Client: My target is a TIGR02647 family protein from Gammaproteobacteria: MPFSPNHLAELNLLLQFPSTSTQEGIKVHSHSAAPETVQAAQTLYSKGLISQSDGGYLTPLGCEAVELTQKLQSMVAGE

My starting design is this nanobody: QVQLQESGGGLVQPGGSLRLSCAASGFTFSDYSMSWVRQAPGEGREWVSGISSSGGNTDYADSVKGRFTIARDNVKNTLYLLMDSLKSDDTAVYYCAKSEWFHFGRSIEDVDSWGQGTQVTVSS

Folding the sequences together gives this model.
Amino acid sequence: MPFSPNHLAELNLLLQFPSTSTQEGIKVHSHSAAPETVQAAQTLYSKGLISQSDGGYLTPLGCEAVELTQKLQSMVAGE
Amino acid sequence: QVQLQESGGGLVQPGGSLRLSCAASGFTFSDYSMSWVRQAPGEGREWVSGISSSGGNTDYADSVKGRFTIARDNVKNTLYLLMDSLKSDDTAVYYCAKSEWFHFGRSIEDVDSWGQGTQVTVSS
């Protein structure tokens, strides 16, 4: 199955988590953030990729997912 | 101790431009989210823009989108706000803010430290 728009929102949100900072987390505010970002955070949490349903930090599995996504992005996001 | 020192404010005509700077010290600048927050006379604080620790994520209030640009230099430990097409509504004290959180939804919650602010006045 191809990636859906919801999958893209999840991948884009994953890539916004810091890769080098141990101090910075993310908070997604359900009443004011874009609806697709709110849903992406909830789904990433349900998949065990982030620590809280409204953001937090990458889990170890989330860190692995980000590394794979960055590599894939570098391969396909050329001219 | 954390220090945030804003500069670059001033008086400008409508349609003009300014660049605000915020010099940071006392913490590892590249580990934290930064934002600009402004306060107009007689009003509460309004979130203007935010930038993630790496600079890879930025966001803007609808009122400034397309006119303002947030940037950071993690080598010089400096946060910037480039303001173009200034309007009288942009008149405010502009504060630099440090946070452990990058917020989707444009929040000023969980700010760790504030600067003293720099005045921007847009008048004809």
């Amino acid at each position: 199955m191809p990636f859906s728009p919801n999958h893209l929102a999840e991948l884009n949100l994953l890539l916004q988590f810091p890769s080098t900072s141990t101090q910075e987390g993310i908070k997604v505010h359900s009443h004011s953030a874009a609806p697709e970002t709110v849903q992406a955070a909830q789904t990433l949490y349900s998949k065990g990729l982030i620590s809280q349903s409204d953001g937090g930090y990458l889990t170890p599995l989330g860190c692995e997912a980000v590394e794979l996504t960055q590599k894939l992005q570098s391969m396909v996001a050329g001219e | 101790q954390v220090q945030l020192q804003e500069s670059g404010g001033g008086l400008v005509q409508p349609g003009g431009s300014l660049r605000l700077s915020c010099a940071a010290s006392g913490f590892t600048f590249s580990d934290y989210s930064m934002s600009w927050v402004r306060q107009a006379p007689g009003e509460g604080r309004e979130w203007v823009s935010g930038i993630s620790s790496s600079g890879g994520n930025t966001d803007y209030a609808d009122s400034v989108k397309g006119r303002f640009t947030i940037a950071r230099d993690n080598v010089k430990n400096t946060l910037y706000l480039l303001m173009d097409s200034l309007k009288s509504d942009d008149t405010a004290v502009y504060y630099c803010a440090k946070s452990e959180w990058f917020h989707f939804g444009r929040s000023i919650e969980d700010v760790d430290s504030w600067g003293q602010g720099t005045q921007v006045t847009v008048s004809s």

How does it sit on the target?

Consultant: The structures are predicted, and each effect I describe rests on a computed assessment of the interface, with nothing measured. Numbering runs sequentially along each chain, without an antibody scheme.

The binder's CDR3 loop pairs its backbone with target G25, K27 and H29, in and beside a strand. Binder W101 lies against target G25, I26, K27, G56 and Y57, while binder F104 nestles among target L13, Q16, I26, V28 and T37. From CDR1 and CDR2, binder S33 and S53 hold E24 in a target loop.

Client: What does S to R at position 53 of the binder do?

Consultant: It is expected to hurt. Serine hydrogen-bonds to target E24 through both backbone and side chain, whereas the mutant cannot be placed reliably. Arginine's complementary charge apparently does not make up for losing that compact grip.

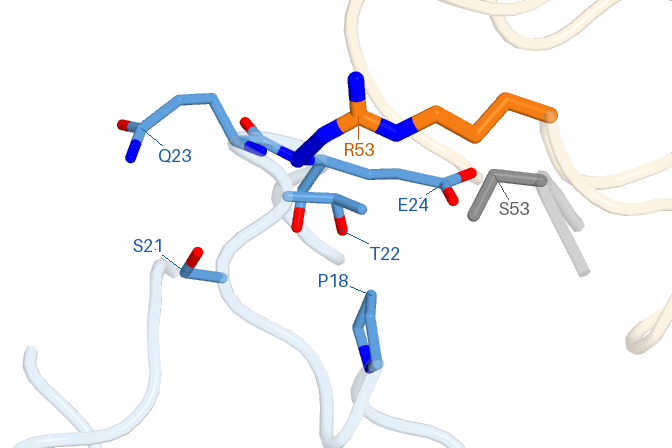
S to R at position 53, with the old side chain gray, the new one orange, and target P18, S21, T22, Q23 and E24 blue. The close-ups each come from a single predicted structure, whose polar contacts are dashed; only those that persist from model to model count as bonds in the text.

Client: And G to V at position 105?

Consultant: That mutant is less likely to bind, by the model. The glycine backbone hydrogen-bonds to target S32. Branched valine may crowd this turn, though there is no dependable structure to confirm it.

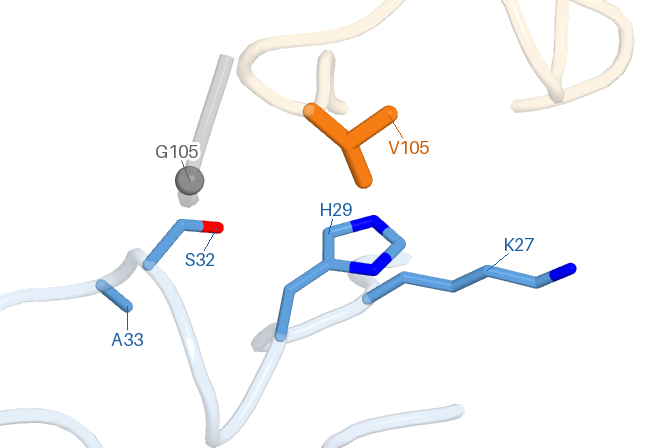
G to V at position 105, laid onto the earlier pose beside target K27, H29, S32 and A33.

Client: How about S to M at position 53, E to Y at position 100 and H to R at position 103?

Consultant: Together they are expected to weaken binding. Originally, binder S53 hydrogen-bonds to target E24, binder E100 to target G25 through the backbone, and binder H103 to target H29. The mutant's placement is uncertain, and no single mutation can be blamed.

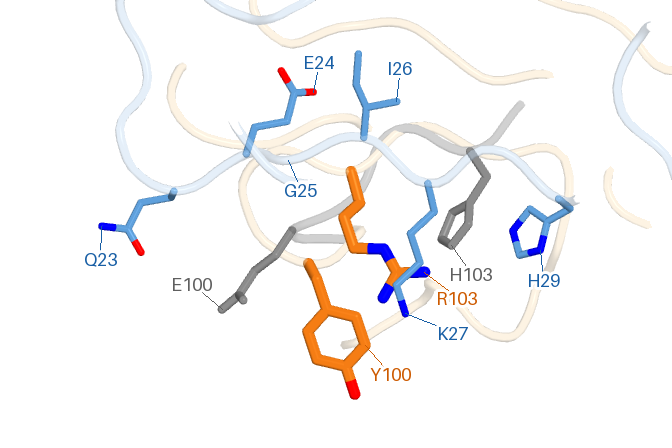
H to R at position 103 and E to Y at position 100, laid onto the earlier pose near target G25, K27 and H29.

Client: What about N to Q at position 57?

Consultant: A weaker binder is expected. Asparagine rests against target Q16 and hydrogen-bonds to its backbone. Glutamine carries the same amide farther out, perhaps too far, but the model settles on no clear arrangement.

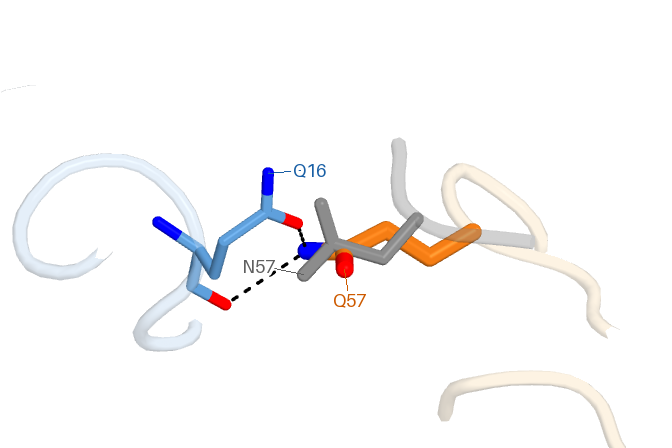
N to Q at position 57, beside target Q16.

Client: And S to F at position 52?

Consultant: The model makes binding less likely. Serine only grazes target E24, so an aromatic ring might lack room there. The new contacts are too uncertain to read.

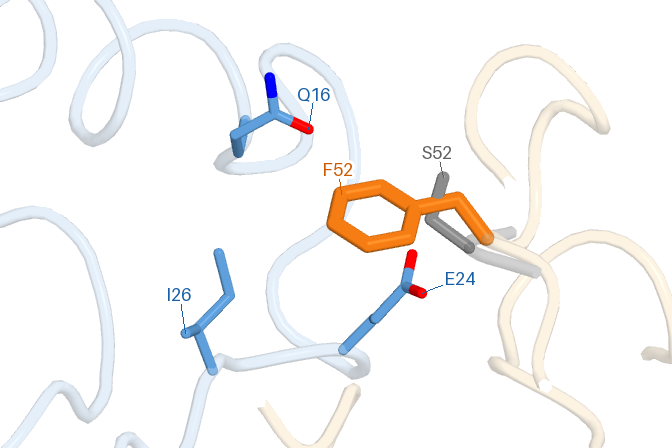
S to F at position 52, with target Q16, E24 and I26.

Client: What if we combine D to N at position 31, F to T at position 102 and D to W at position 110?

Consultant: The combination is expected to hurt, so the start remains the incumbent, our best so far. There, binder D31 contacts target S21 and Q23, binder F102 pairs with the target backbone, and binder D110 forms a salt bridge with target K27. Tryptophan cannot keep that bridge, but without a trustworthy pose the cause stays open.

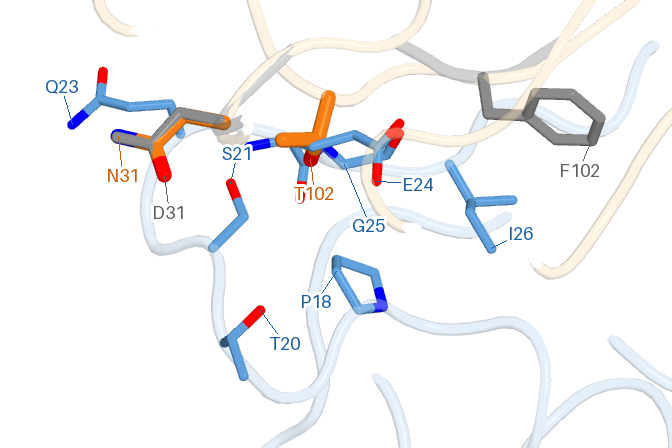
F to T at position 102 and D to N at position 31, laid onto the earlier pose near target S21, Q23 and G25.

Client: What does R to G at position 106 do?

Consultant: This mutant is expected to be a far stronger binder and becomes the incumbent. Arginine has no stable target contact, and glycine merely brushes target H29 and S32, so contacts do not explain the gain. Removing bulk or freeing the backbone may let CDR3 settle.

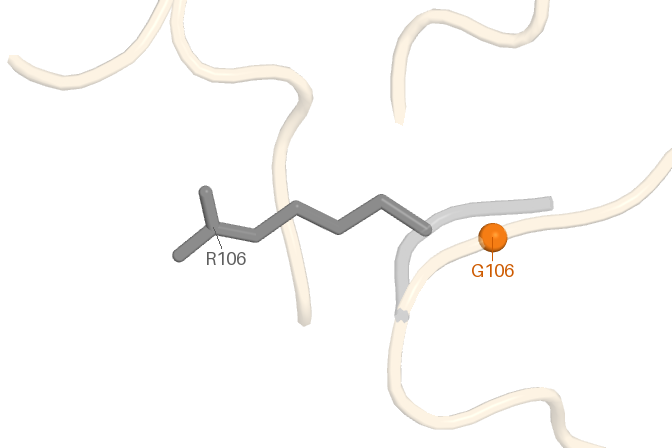
R to G at position 106, with no target residue close enough to draw.

Client: On that background, what about S to K at position 53?

Consultant: It is less likely to bind, by the model. Lysine leans on target E24 and keeps the backbone hydrogen bond, but the hydroxyl's bond is gone. Binder D31 and Y32 also lose their hold on the target's S21 and Q23 region, suggesting the long side chain disturbs CDR1.

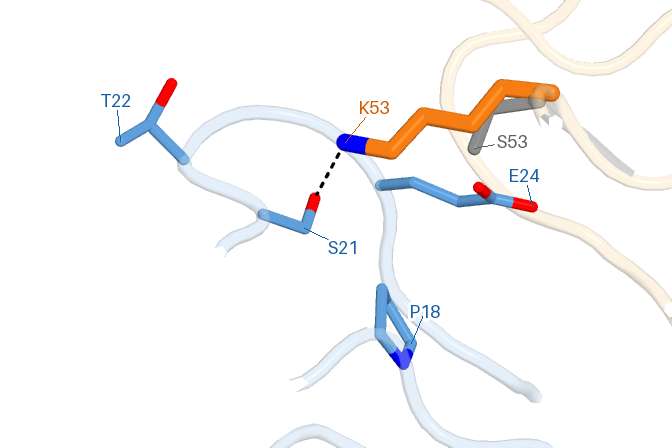
S to K at position 53, with target P18, S21, T22 and E24.

Client: And E to S at position 100?

Consultant: That is expected to help, and it is carried forward. Both residues make the same backbone hydrogen bond with target G25, so the contacts offer no explanation. Shedding bulk, or a negative charge near target E24, is a plausible reason.

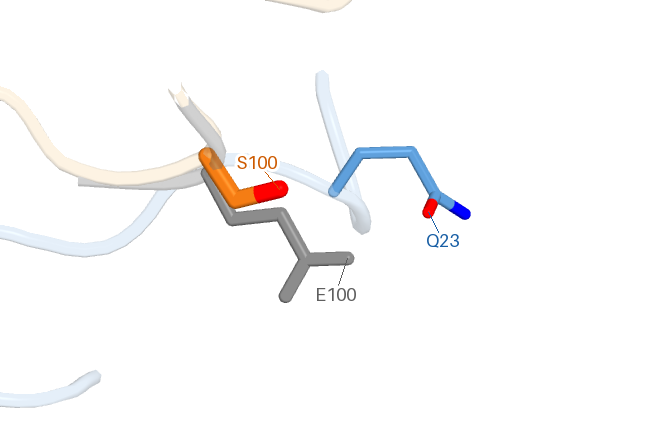
E to S at position 100, beside target Q23.

Client: What comes of H to S at position 103, F to I at position 104 and G to D at position 105?

Consultant: A far weaker binder is expected. Binder S103 loses histidine's contacts with target K27 and H29, and binder I104 touches only target I26. Backbone pairing with target K27 and H29 disappears. Binder D105 gains hydrogen bonds to target H29, apparently poor compensation, though the mutations' separate effects are unknown.

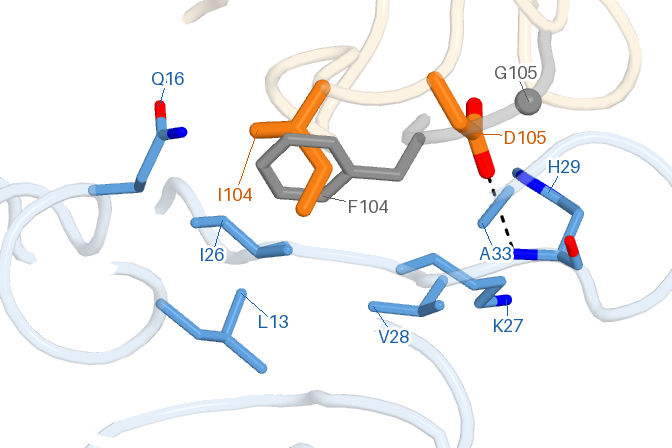
F to I at position 104 and G to D at position 105, with target I26, K27, V28 and H29.

Client: How about N to S at position 57, S to R at position 100 and F to Y at position 102?

Consultant: Predicted binding is essentially unchanged, so the incumbent stays. Binder S57 offers a different hydrogen bond to target Q16, while binder R100 and Y102 preserve the backbone pairing. These two positions bond through the main chain, which may explain their tolerance here.

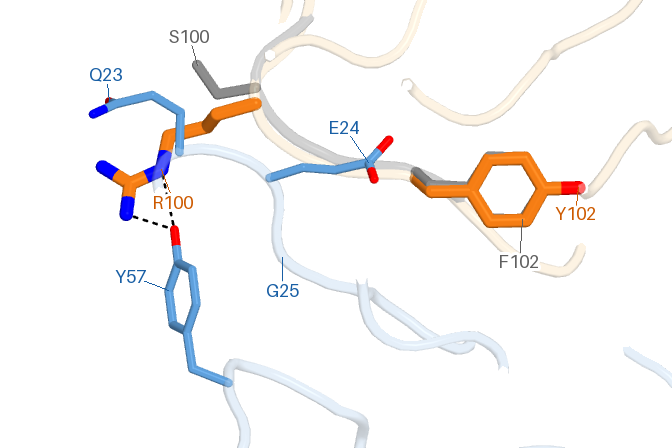
F to Y at position 102 and S to R at position 100, with target Q23, E24, G25 and Y57.

Client: And Y to G at position 32, S to G at position 100 and F to Y at position 104?

Consultant: This mutant is more likely to bind, by the model, and all three mutations are kept. The glycines make only glancing contact, while binder Y104 retains phenylalanine's contacts except target Q16. Binder W101 gains a hydrogen bond to target Y57, but binder N57 loses its hydrogen bond and binder D110 its salt bridge. That mixed picture neither explains the gain nor credits any one mutation.

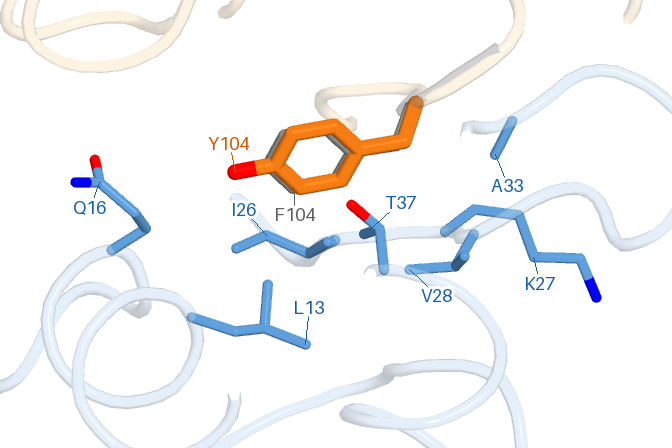
F to Y at position 104, among target L13, Q16, I26, V28 and T37.

Client: What does S to R at position 53 do in this incumbent?

Consultant: It is expected to hurt here too. Arginine forms a salt bridge with target E24 in place of serine's side-chain hydrogen bond. This carboxylate seems better served by a short, well-placed donor than by a flexible positive charge.

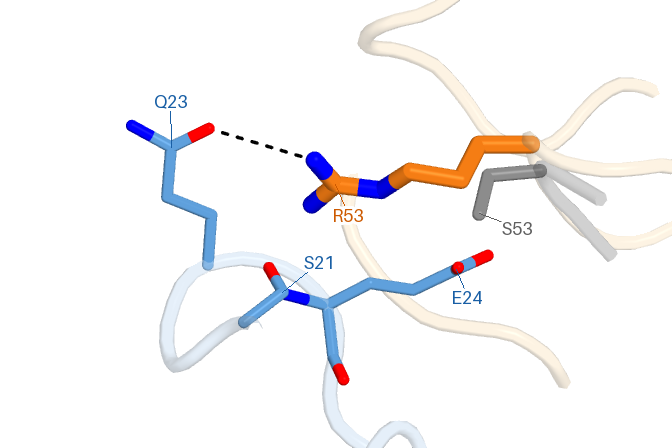
S to R at position 53, with target S21, Q23 and E24.

Client: And G to S at position 106?

Consultant: Binding becomes less likely, by the model. Serine's backbone hydrogen-bonds to target H29 and S32, which glycine only skims, but binder G105 loses its own bond to target S32. The turn may need glycine's flexibility or small size.

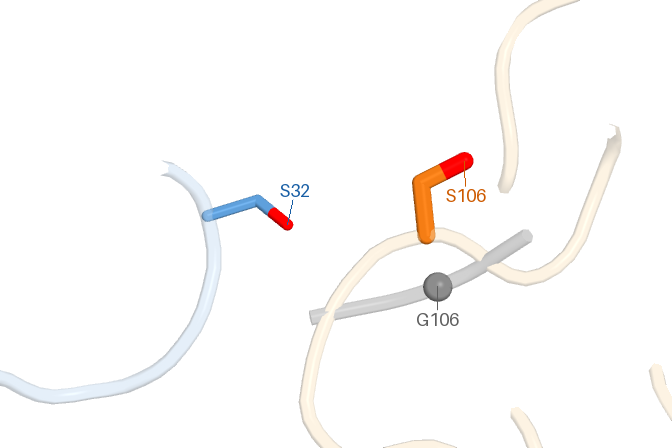
G to S at position 106, beside target S32.

Client: What about Y to I at position 104?

Consultant: A stronger binder is expected, making this the incumbent. Isoleucine gives up target L13 and T37 but stays against target I26 and V28, with backbone pairing intact, and binder N57 regains its hydrogen bond to target Q16. A beta-branched hydrophobic residue favors strand geometry, which may matter more than reach. This hints that isoleucine's earlier combination suffered from its companion mutations, although the background differs.

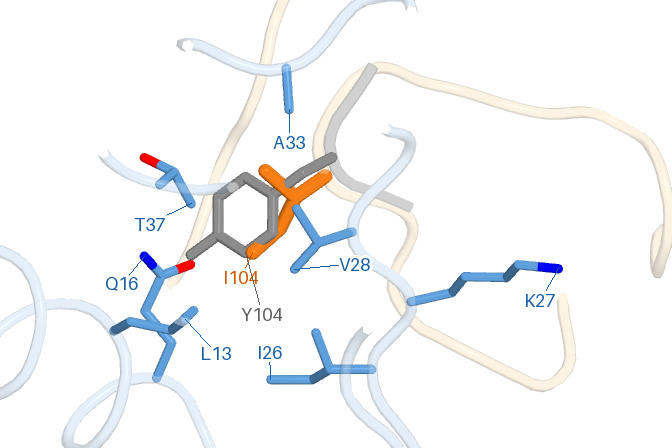
Y to I at position 104, among target L13, I26, V28 and T37.

Client: And S to P at position 53?

Consultant: That is expected to hurt badly. Proline has neither a backbone NH nor a hydroxyl, so it touches target E24 without donating a hydrogen bond. Binder S33 loses its bonds to that glutamate as well.

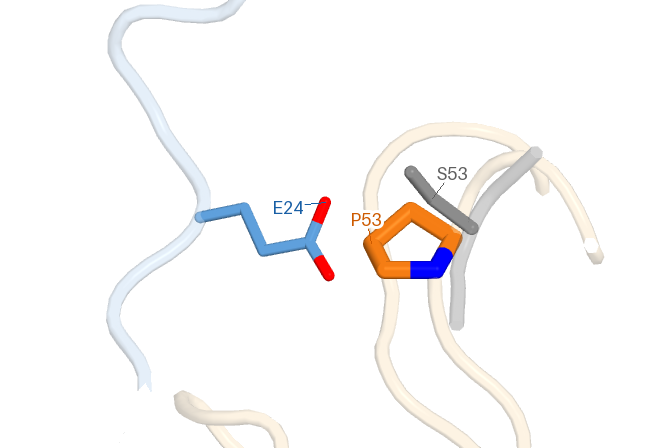
S to P at position 53, beside target E24.

Client: What about S to A at position 33, S to G at position 52 and S to N at position 53?

Consultant: The mutant is about as likely to bind, by the model, and is not adopted. Binder positions 33 and 53 lose their side-chain hydrogen bonds to target E24 but keep the backbone ones, while position 52 stays peripheral. The backbone bonds may be the more important part of that grip.

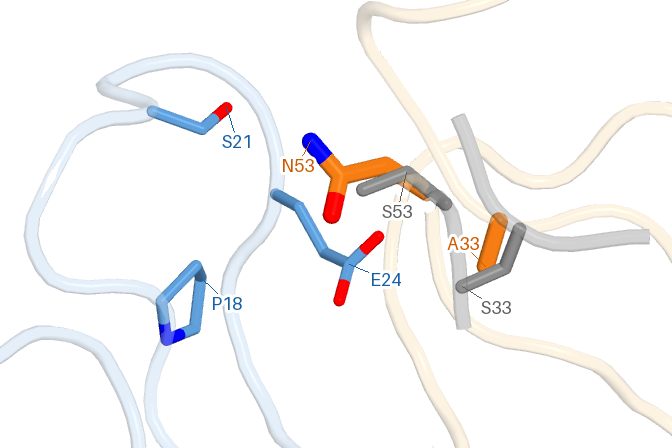
S to N at position 53 and S to A at position 33, with target P18, S21 and E24.

Client: And G to L at position 100, W to T at position 101 and I to D at position 104?

Consultant: The model finds binding far less likely, with no credible docking arrangement. Binder G100 has little contact to lose, but binder W101 and I104 both cover the target strand. Removing the ring and putting a charge beside hydrophobic target I26 and V28 could each be costly.

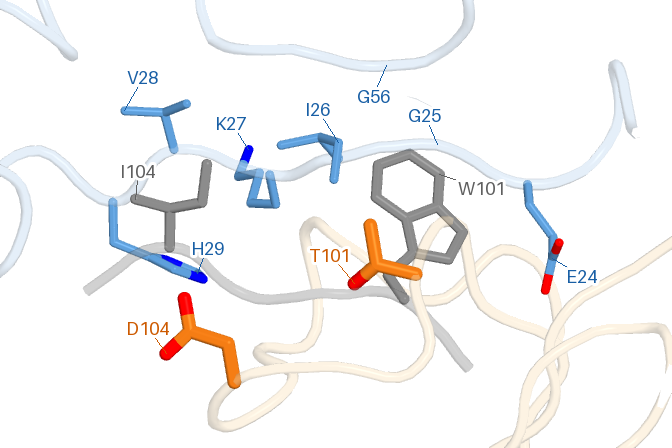
W to T at position 101 and I to D at position 104, with target G25, I26, V28 and G56.

Client: How about G to Y at position 32, S to R at position 53 and H to S at position 103?

Consultant: It is expected to be a much weaker binder. Binder Y32 finds no lasting contact, binder R53 trades serine's side-chain hydrogen bond for a salt bridge with target E24, and binder S103 bonds to target H29 without histidine's packing. Binder S33 loses its backbone bond and binder W101 its hydrogen bond. A restored salt bridge from binder D110 to target K27 apparently cannot compensate.

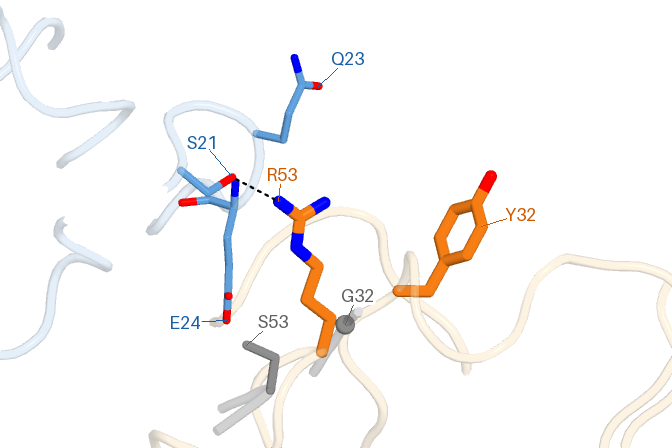
S to R at position 53 and G to Y at position 32, with target S21, Q23 and E24.

Client: Which design comes out best overall?

Consultant: The incumbent, carrying Y to G at position 32, E to G at position 100, F to I at position 104 and R to G at position 106: QVQLQESGGGLVQPGGSLRLSCAASGFTFSDGSMSWVRQAPGEGREWVSGISSSGGNTDYADSVKGRFTIARDNVKNTLYLLMDSLKSDDTAVYYCAKSGWFHIGGSIEDVDSWGQGTQVTVSS

It is expected to be a far stronger binder than the start, and its interface is confidently predicted.

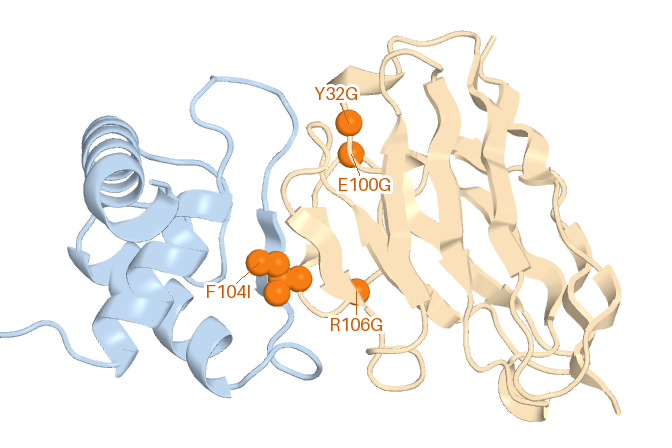
The whole final complex, with the target pale blue, the binder pale orange and side chains that differ from the start as orange spheres.

Client: So what does this target want from a binder?

Consultant: The predictions favor a CDR3 that pairs its backbone with target G25, K27 and H29 through binder positions 102 and 104. Around that pairing they favor tryptophan at 101, an aromatic at 102 and histidine at 103, though these are only varied in combinations. Isoleucine at 104 suits target I26 and V28. Glycine suits binder 105 and especially 106, and serine is preferred to glutamate at 100, where the best design has glycine.

They also favor compact residues at binder 33 and 53 that donate backbone hydrogen bonds to target E24, and a short polar residue at 57 for target Q16. They argue against proline, lysine or arginine at 53, bulk at 52 or 105, and combinations that strip the packing from 101, 103 or 104, even where new polar contacts appear.